The starting design is a 63-residue minibinder built from helices and strands, and modelling finds no settled place for it on its target, the protein TusC from Buchnera aphidicola. All structures and outcomes described here are computed, and none has been checked by experiment.

Target sequence: MNKIAFVFSHSPHGTSFGREGLDAIFGVSSILKKISLFFIGDGVLQLIKSYRSERILARNYTSAFSILSFYNIKNFYCCKSSLLERGLNFNTNFILNVNVLDSCVLRLKLVSYDAIINF

Starting binder sequence: MPNIVDASKVKRVRRYARKFEHTGDGEEILAKGLKALLSGADSVTFEYDDKTITINFDDIFRN

Predicted complex (target, then binder):
């Protein structure tokens, strides 16, 4: 079973990790049966639209995330404690339709995947 | 137990794929290269008419 978890753990600000993760997803989307995205730690900020991000990078970045549904990628998970630690909650207006889960539940889900890539 | 993949190795596969973007081989290199990496392989090799491309994941020169 080719079931792959893409974990985003870095902030979108000042790094290219989010874009690198999306590019990798698009590169393998035709050969994997199941792709899931996990947002933990500073990675939860990837889900937040922000005018303070550099406009050029943020616009391209946000558009690339929205294309995921076009590739039939629908499994998105976000760490609840990571949100709370950053003053956010599960009522926040995310750019993706994420399932907000406790960290222990996320860890159990991750064990079921064939591979994990952290960005 | 999932295979944990270093993002730097993903970047390496993407770099090779970009070198061959205009020949049409880039998509094959990207897809098969990432599949091999995700499966825990130490390398992947592609053979074309007059060349051989090998992507090494062990990075023995870094030791």
């Amino acid at each position: 079973m080719n079931k792959i978890a893409f974990v985003f753990s870095h902030s979108p600000h000042g790094t290219s990790f989010g874009r690198e993760g999306l590019d990798a997803i698009f590169g393998v989307s035709s050969i994997l049966k199941k792709i899931s995205l996990f947002f933990i730690g500073d990675g939860v900020l990837q889900l937040i639209k922000s005018y303070r991000s550099e406009r050029i990078l943020a616009r391209n970045y946000t558009s690339a995330f929205s294309i995921l549904s076009f590739y039939n990628i629908k499994n998105f998970y976000c760490c609840k404690s990571s949100l709370l630690e950053r003053g956010l909650n599960f009522n926040t207006n995310f750019i993706l339709n994420v399932n907000v889960l406790d960290s222990c539940v996320l860890r159990l889900k991750l064990v079921s995947y064939d591979a994990i890539i952290n960005f | 137990m999932p295979n944990i993949v270093d993002a730097s190795k993903v970047k390496r596969v993407r770099r090779y794929a970009r070198k061959f973007e205009h020949t049409g081989d880039g998509e094959e290199i990207l897809a098969k290269g990432l599949k091999a990496l995700l499966s825990g392989a130490d390398s992947v090799t592609f053979e074309y008419d007059d060349k051989t491309i090998t992507i090494n994941f062990d990075d023995i020169f870094r030791n």

Each trial mutates the baseline, the best design so far, and is compared with it.

In the first trial, calculations indicate that P2K/V10A disfavors complex formation. The pair puts a flexible, charged lysine in the binder's N-terminal loop and shortens a hydrophobic side chain in its first helix. Neither design docks reliably, so there are no contacts to explain the difference.

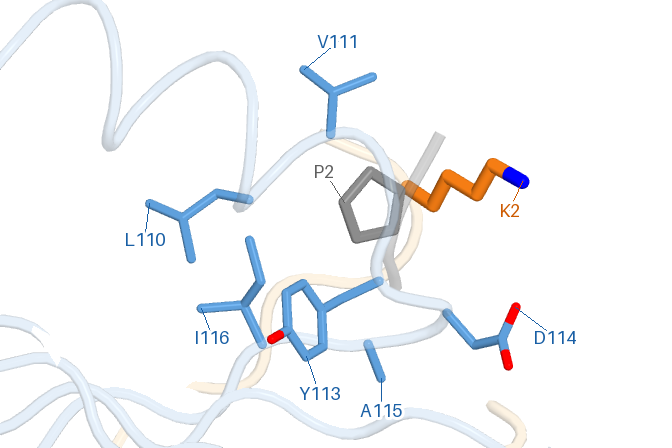
P2K beside target Val111 and Tyr113 to Ile116, with the old side chain in gray, the new one in orange and target residues in blue. Throughout, dashed lines are the polar contacts of just the one model drawn; the text counts only contacts that most of the models share.

The predicted affinity for P2V/K35L/L38M is compromised. Valine replaces the loop proline, while the binder's second helix trades a lysine for leucine and a leucine for methionine. The binding mode remains undefined, and no single mutation can be blamed.

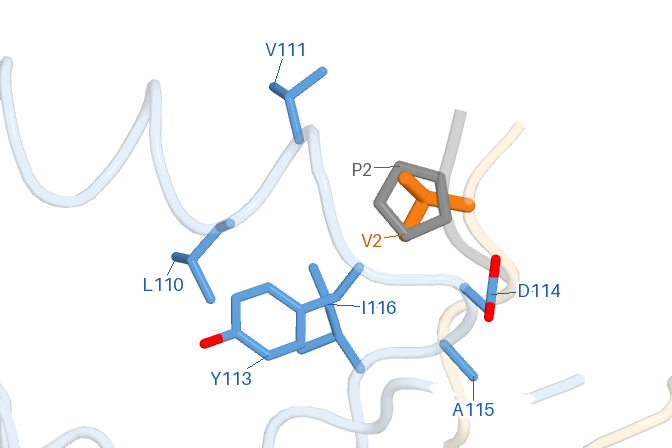
P2V shown with target Leu110, Val111 and Tyr113 to Ile116.

A31K/L34E is modelled to weaken binding. Both mutations put charges in place of nonpolar side chains on the binder's second helix. That could be costly if this face has to be buried, but without a dependable pose the idea is conjecture. The starting design remains the baseline.

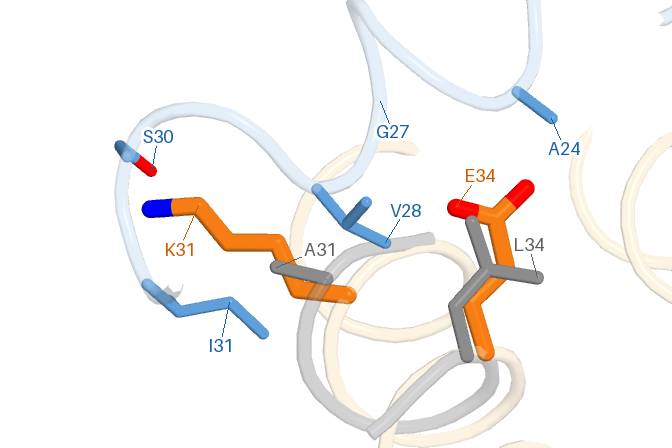
A31K/L34E shown with target Ala24, Gly27, Val28 and Ile31.

Given F20Y/K35V, the binder is predicted to bind better. A defined pose now emerges, in which Val35 of the binder's second helix rests against target Ile31. Tyr20, in the binder's first helix, makes no lasting contact with the target. A compact hydrocarbon plausibly suits an isoleucine neighbor better than a charged lysine does, although the two mutations are not tested apart. Both enter the baseline.

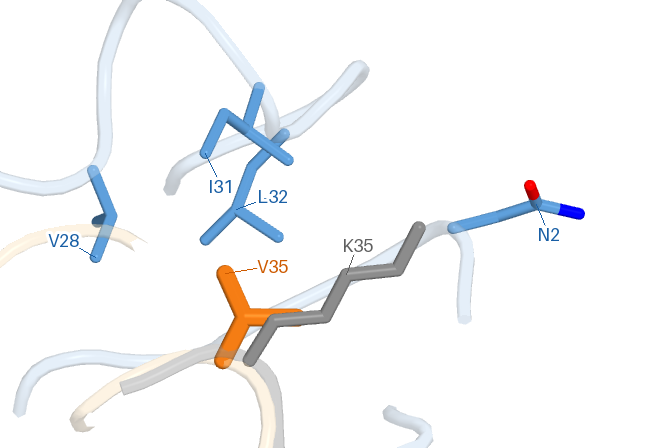
K35V shown with target Val28, Ile31 and Leu32.

The computed effect of P2M is to destabilize the complex. In the baseline, binder Pro2 nestles against target Val111, Tyr113, Ala115 and Ile116. With methionine there, the model can no longer place the binder with confidence. Proline offers a compact nonpolar surface and also restricts the backbone, and a flexible chain of similar hydrophobicity apparently cannot stand in for it.

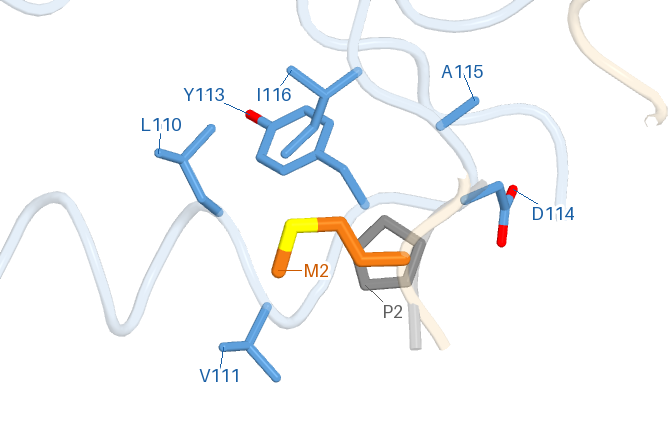
P2M shown with target Val111, Tyr113, Ala115 and Ile116.

Calculations indicate that V35I is roughly neutral toward complex formation. The binder's valine touches target Ile31, while the longer isoleucine also reaches Val28 and Leu32. Elsewhere, binder Ala7 picks up target Phe119. This hydrophobic patch seems to accept either branched side chain, and the added contacts bring no clear advantage. The baseline keeps valine.

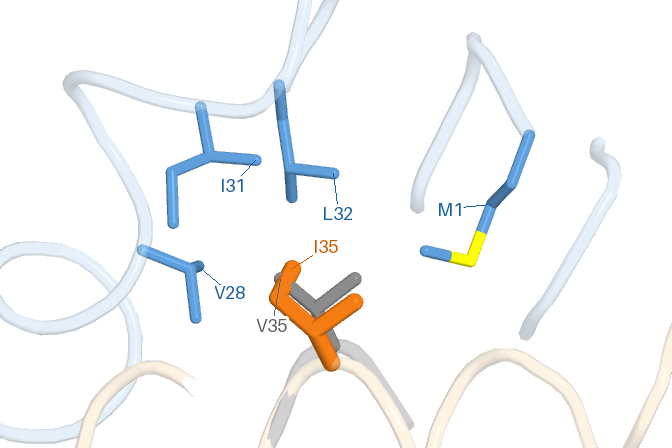
V35I shown with target Val28, Ile31 and Leu32.

The predicted affinity for K11R/D25K/I60V is improved. In the binder's first helix, Lys11 only grazes target Glu20, whereas Arg11 forms a salt bridge with it and lies against target Phe17. Arginine's flat guanidinium group is well suited to pairing with a carboxylate beside an aromatic ring. Binder positions 25 and 60, in the second and third helices, have no persistent target contacts before or after. Arg11 is thus the likeliest contributor, though it is not isolated, and all three mutations are carried forward.

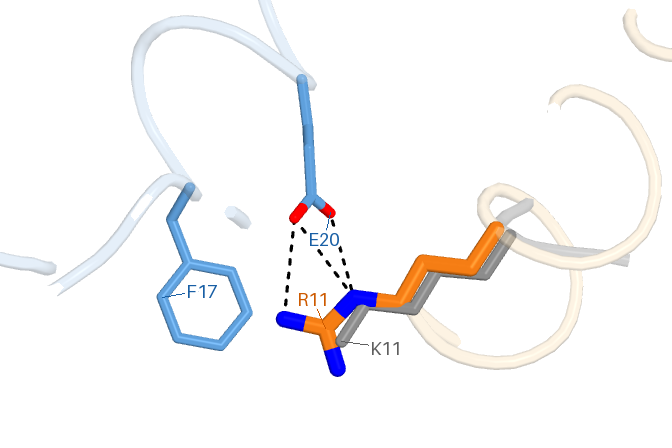
K11R shown with target Phe17 and Glu20.

P2L is modelled to weaken binding. Binder Leu2 retains the proline's contacts with target Ala115 and Ile116 but gives up Val111 and Tyr113, and binder Ile4 loses its packing against target Ile116. Every design that replaces Pro2 has fared worse, which suggests that the ring's shape and rigidity matter here more than hydrophobicity alone.

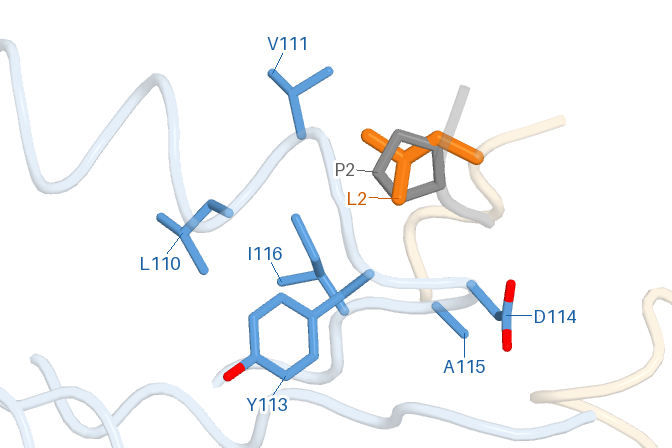
P2L shown with target Val111, Tyr113, Ala115 and Ile116.

With N3L/V5I/V35A, the binder is expected to bind worse. Positions 3 and 5 lie in the binder's first strand, and their contacts survive. Residue 3 still forms backbone hydrogen bonds with target Asp114 and Ile116 and touches Ala115, while residue 5 still bonds to target Ile116 and touches Ile117. Such main-chain pairing can tolerate different side chains.

Binder Ala35, however, scarcely reaches target Ile31. Binder Arg11 also loses target Phe17, and binder Leu38 loses target Ala115. Too little bulk at position 35 is a reasonable explanation, but the strand mutations may share the cost.

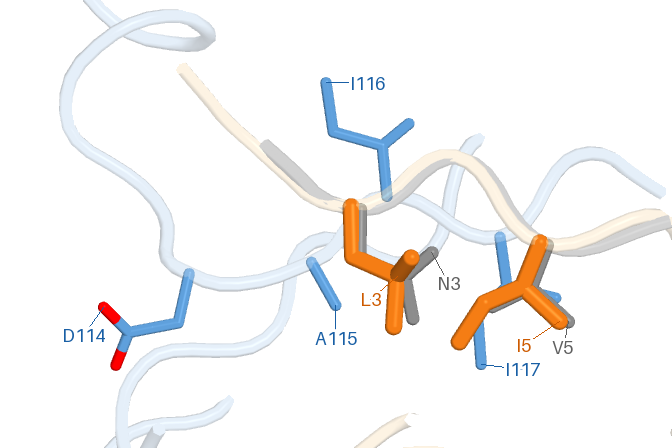
N3L/V5I shown with target Asp114 to Ile117.

The computed effect of A31S is to leave the complex about as stable as before. Whether alanine or serine, this residue of the binder's second helix only brushes target Gly27, Val28 and Ile31. A small hydroxyl group appears to fit without adding anything useful, and alanine stays.

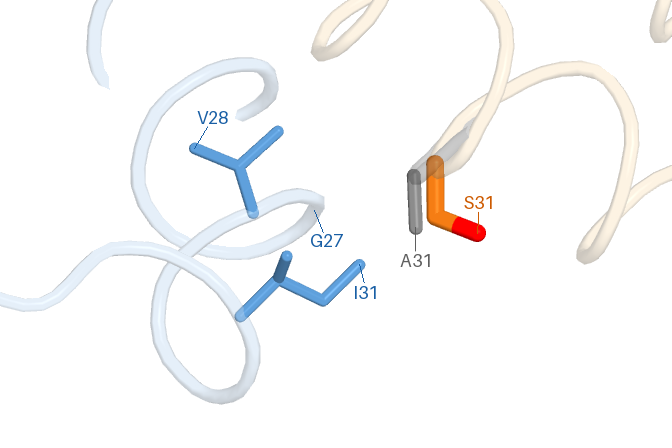
A31S shown with target Gly27, Val28 and Ile31.

Calculations indicate that L30F favors complex formation. Leu30, in the binder's second helix, contacts target Gly27, and phenylalanine extends that contact to target Ala24. Glycine and alanine leave a shallow stretch on a helix surface, which a broad aromatic ring can probably cover better than leucine. Here the gain belongs to a single mutation, and Phe30 joins the baseline.

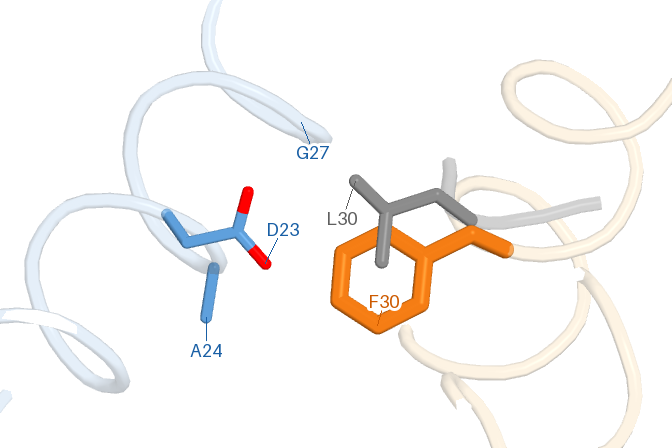
L30F shown with target Asp23, Ala24 and Gly27.

The predicted affinity for L38Q/S39G is severely compromised. Near the end of the baseline's second helix, Leu38 sits among target Met1, Ile4, Ala115 and Ile117, while Ser39 lightly touches target Met1. The variant has no reliable pose. Glutamine would bring a polar amide into a hydrophobic cluster, and glycine tends to loosen a helix. Either could contribute, though the leucine's extensive packing makes its loss the stronger suspect.

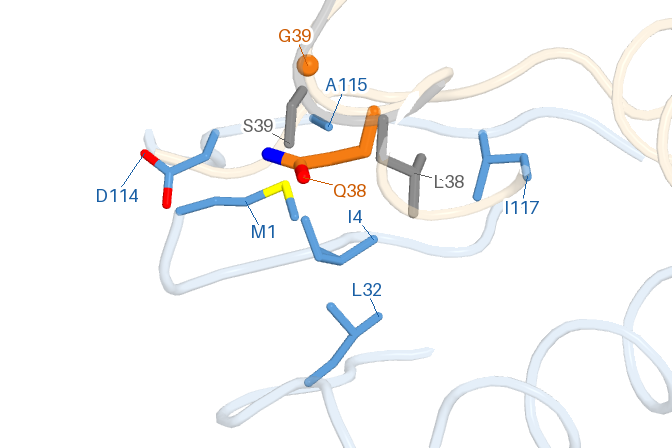
L38Q/S39G laid onto the baseline's pose, with target Met1, Ile4, Ala115 and Ile117.

M1P/V13I is modelled to leave binding essentially as it is. Neither the binder's first residue nor position 13 in its first helix engages the target steadily, before or after mutation. Binder Val10 loses contact with target Ile117, with no evident penalty. The baseline is unchanged.

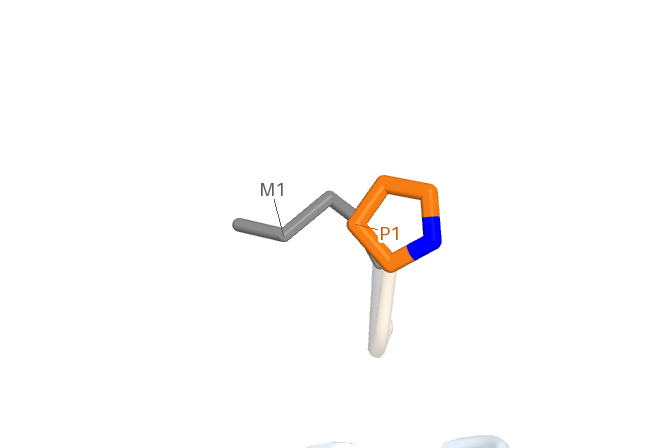
M1P, with no target residue near enough to be drawn.

Given D50G/I55M, the binder is predicted to bind better. Position 50 is in a binder loop and position 55 in its third strand, and neither holds a contact with the target in either design. The interface shifts a little, as binder Val35 gains target Leu32 and binder Phe30 loses target Gly27. Glycine can ease a tight turn, so an indirect effect through the fold is possible, but the contacts do not account for the gain. Both mutations are retained.

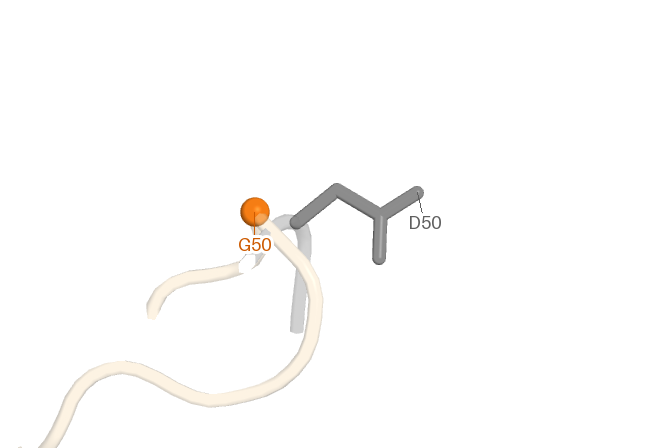
D50G, with the old binder laid onto the new pose and no target residue near enough to be drawn.

The computed effect of I4L/A7R is to destabilize the complex. In the binder's first strand, Ile4 skims target Ile116 and Asn118, while Leu4 packs against Ile116. At the start of the binder's first helix, Ala7 contacts target Phe17 and Phe119 and makes a backbone hydrogen bond with Asn118. Arginine keeps the aromatic neighbors but loses that bond. Its bulk may hold the backbones apart, although a cost from leucine, a poorer strand former than isoleucine, cannot be excluded.

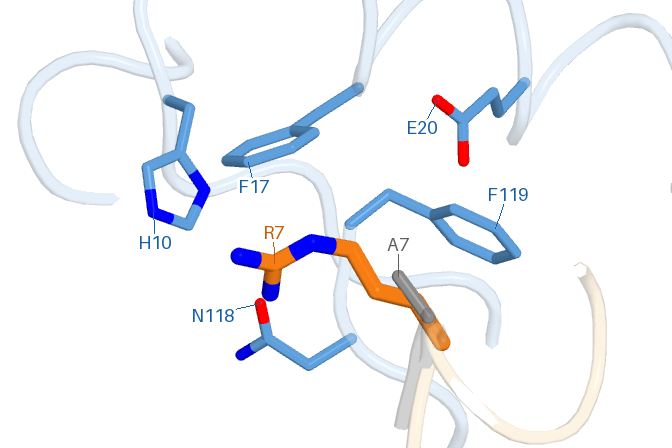
A7R shown with target Phe17, Glu20, Asn118 and Phe119.

Calculations indicate that H22K/T23A is about neutral toward complex formation. These positions close the binder's first helix, and neither the old nor the new side chains have a stable partner on the target. That may be why changing their charge and polarity matters so little. The pair is not adopted.

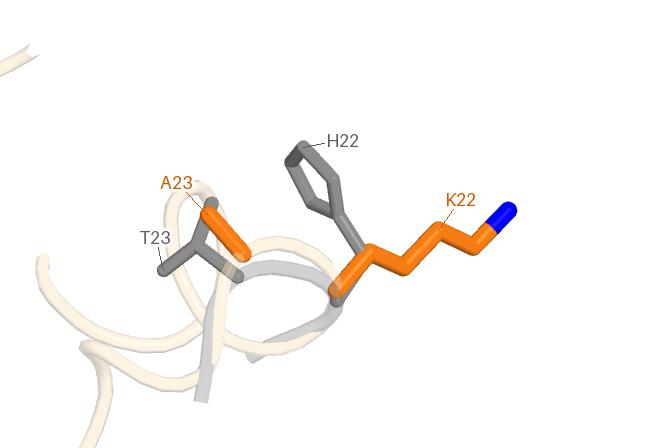
H22K/T23A, with no target residue close enough to appear.

The predicted affinity for M1P/D42P is practically unaltered. Both prolines fall in binder loops and, like the residues they replace, make no sustained target contact. Stiffening the backbone at these sites seems to offer nothing, and the baseline stands.

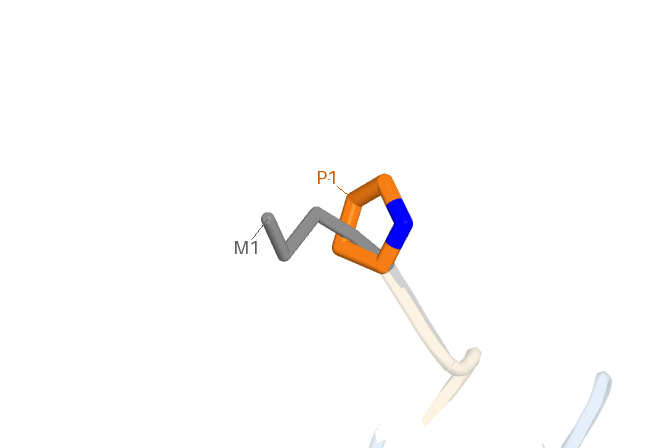
M1P, with no target residue within drawing range.

A31F is modelled to weaken binding sharply. Binder Ala31 lies lightly against target Gly27, Val28 and Ile31, whereas phenylalanine contacts only Gly27. The losses spread across both helices: binder Arg14 gives up its salt bridge with target Asp23, binder Phe30 leaves target Ala24, and binder Val35 leaves target Leu32. Since serine is tolerated here, size is the probable cause, with the ring wedging the partners apart. A light contact can mark a tight gap with no room to fill.

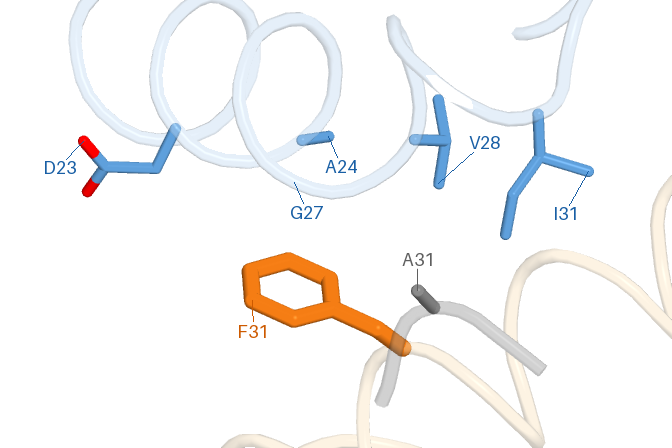
A31F shown with target Asp23, Ala24, Gly27, Val28 and Ile31.

With S43T/Y48V, the binder is expected to bind much as before. Both mutations put β-branched residues in the binder's second strand. These generally suit a sheet, but neither position has a steady target contact in either design, and the pair is not kept.

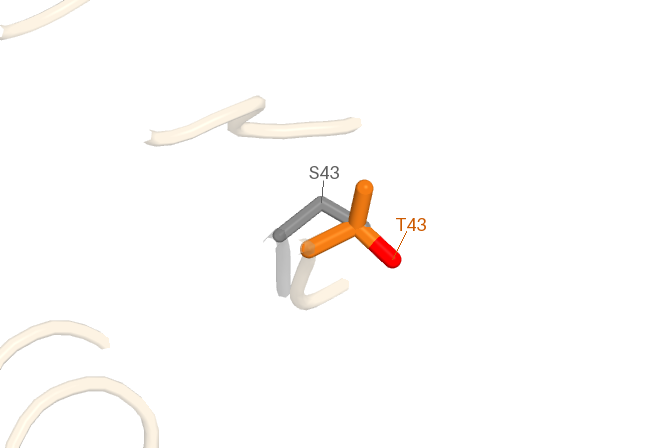
S43T, with no target residue close enough to be shown.

The best design overall is the baseline reached with D50G/I55M, which carries K11R/F20Y/D25K/L30F/K35V/D50G/I55M/I60V. It is predicted to bind far better than the starting design, and its interface is modelled with confidence.

Final binder sequence: MPNIVDASKVRRVRRYARKYEHTGKGEEIFAKGLVALLSGADSVTFEYDGKTITMNFDDVFRN

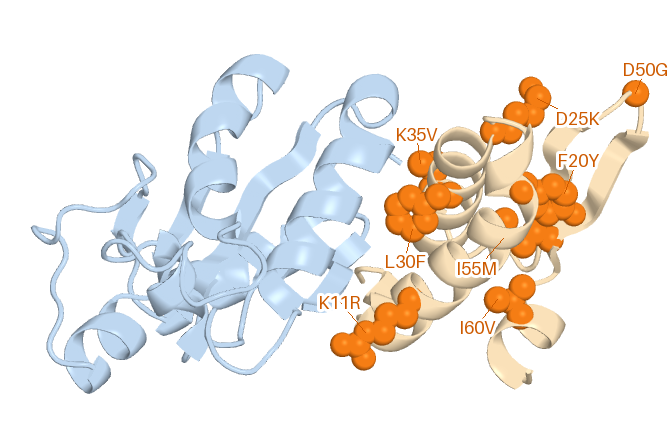
The whole final complex, with the target in pale blue, the binder in pale orange and side chains that differ from the start as orange spheres.

For TusC, the predictions favor a binder that pairs with the target's C-terminal strand and covers the neighboring helix. Binder Asn3, Val5 and Ala7 supply backbone hydrogen bonds along target Asp114, Ile116 and Asn118. Proline is preferred at binder position 2, against target Val111, Tyr113, Ala115 and Ile116. A small residue appears best at position 7, beside target Phe17 and Phe119, while binder Val10 covers target Ile117 and Phe119. Binder Arg11 and Arg14 provide positive partners for target Glu20 and Asp23.

On the binder's second helix, the predictions favor nonpolar side chains matched to the available space. These are an aromatic ring at 30 over target Ala24, leucine at 34 against target Ala24 and Val28, and valine or isoleucine at 35 against target Val28, Ile31 and Leu32. Leucine at 38 fills the cluster of target Met1, Ile4, Ala115 and Ile117, and position 31 needs to stay as small as alanine or serine.

The predictions argue most clearly against replacing binder Pro2 or putting bulk at 31. Less certainly, because these changes come in combinations, they also disfavor enlarging 7, shrinking 35, and introducing polar or charged groups at 34 or 38.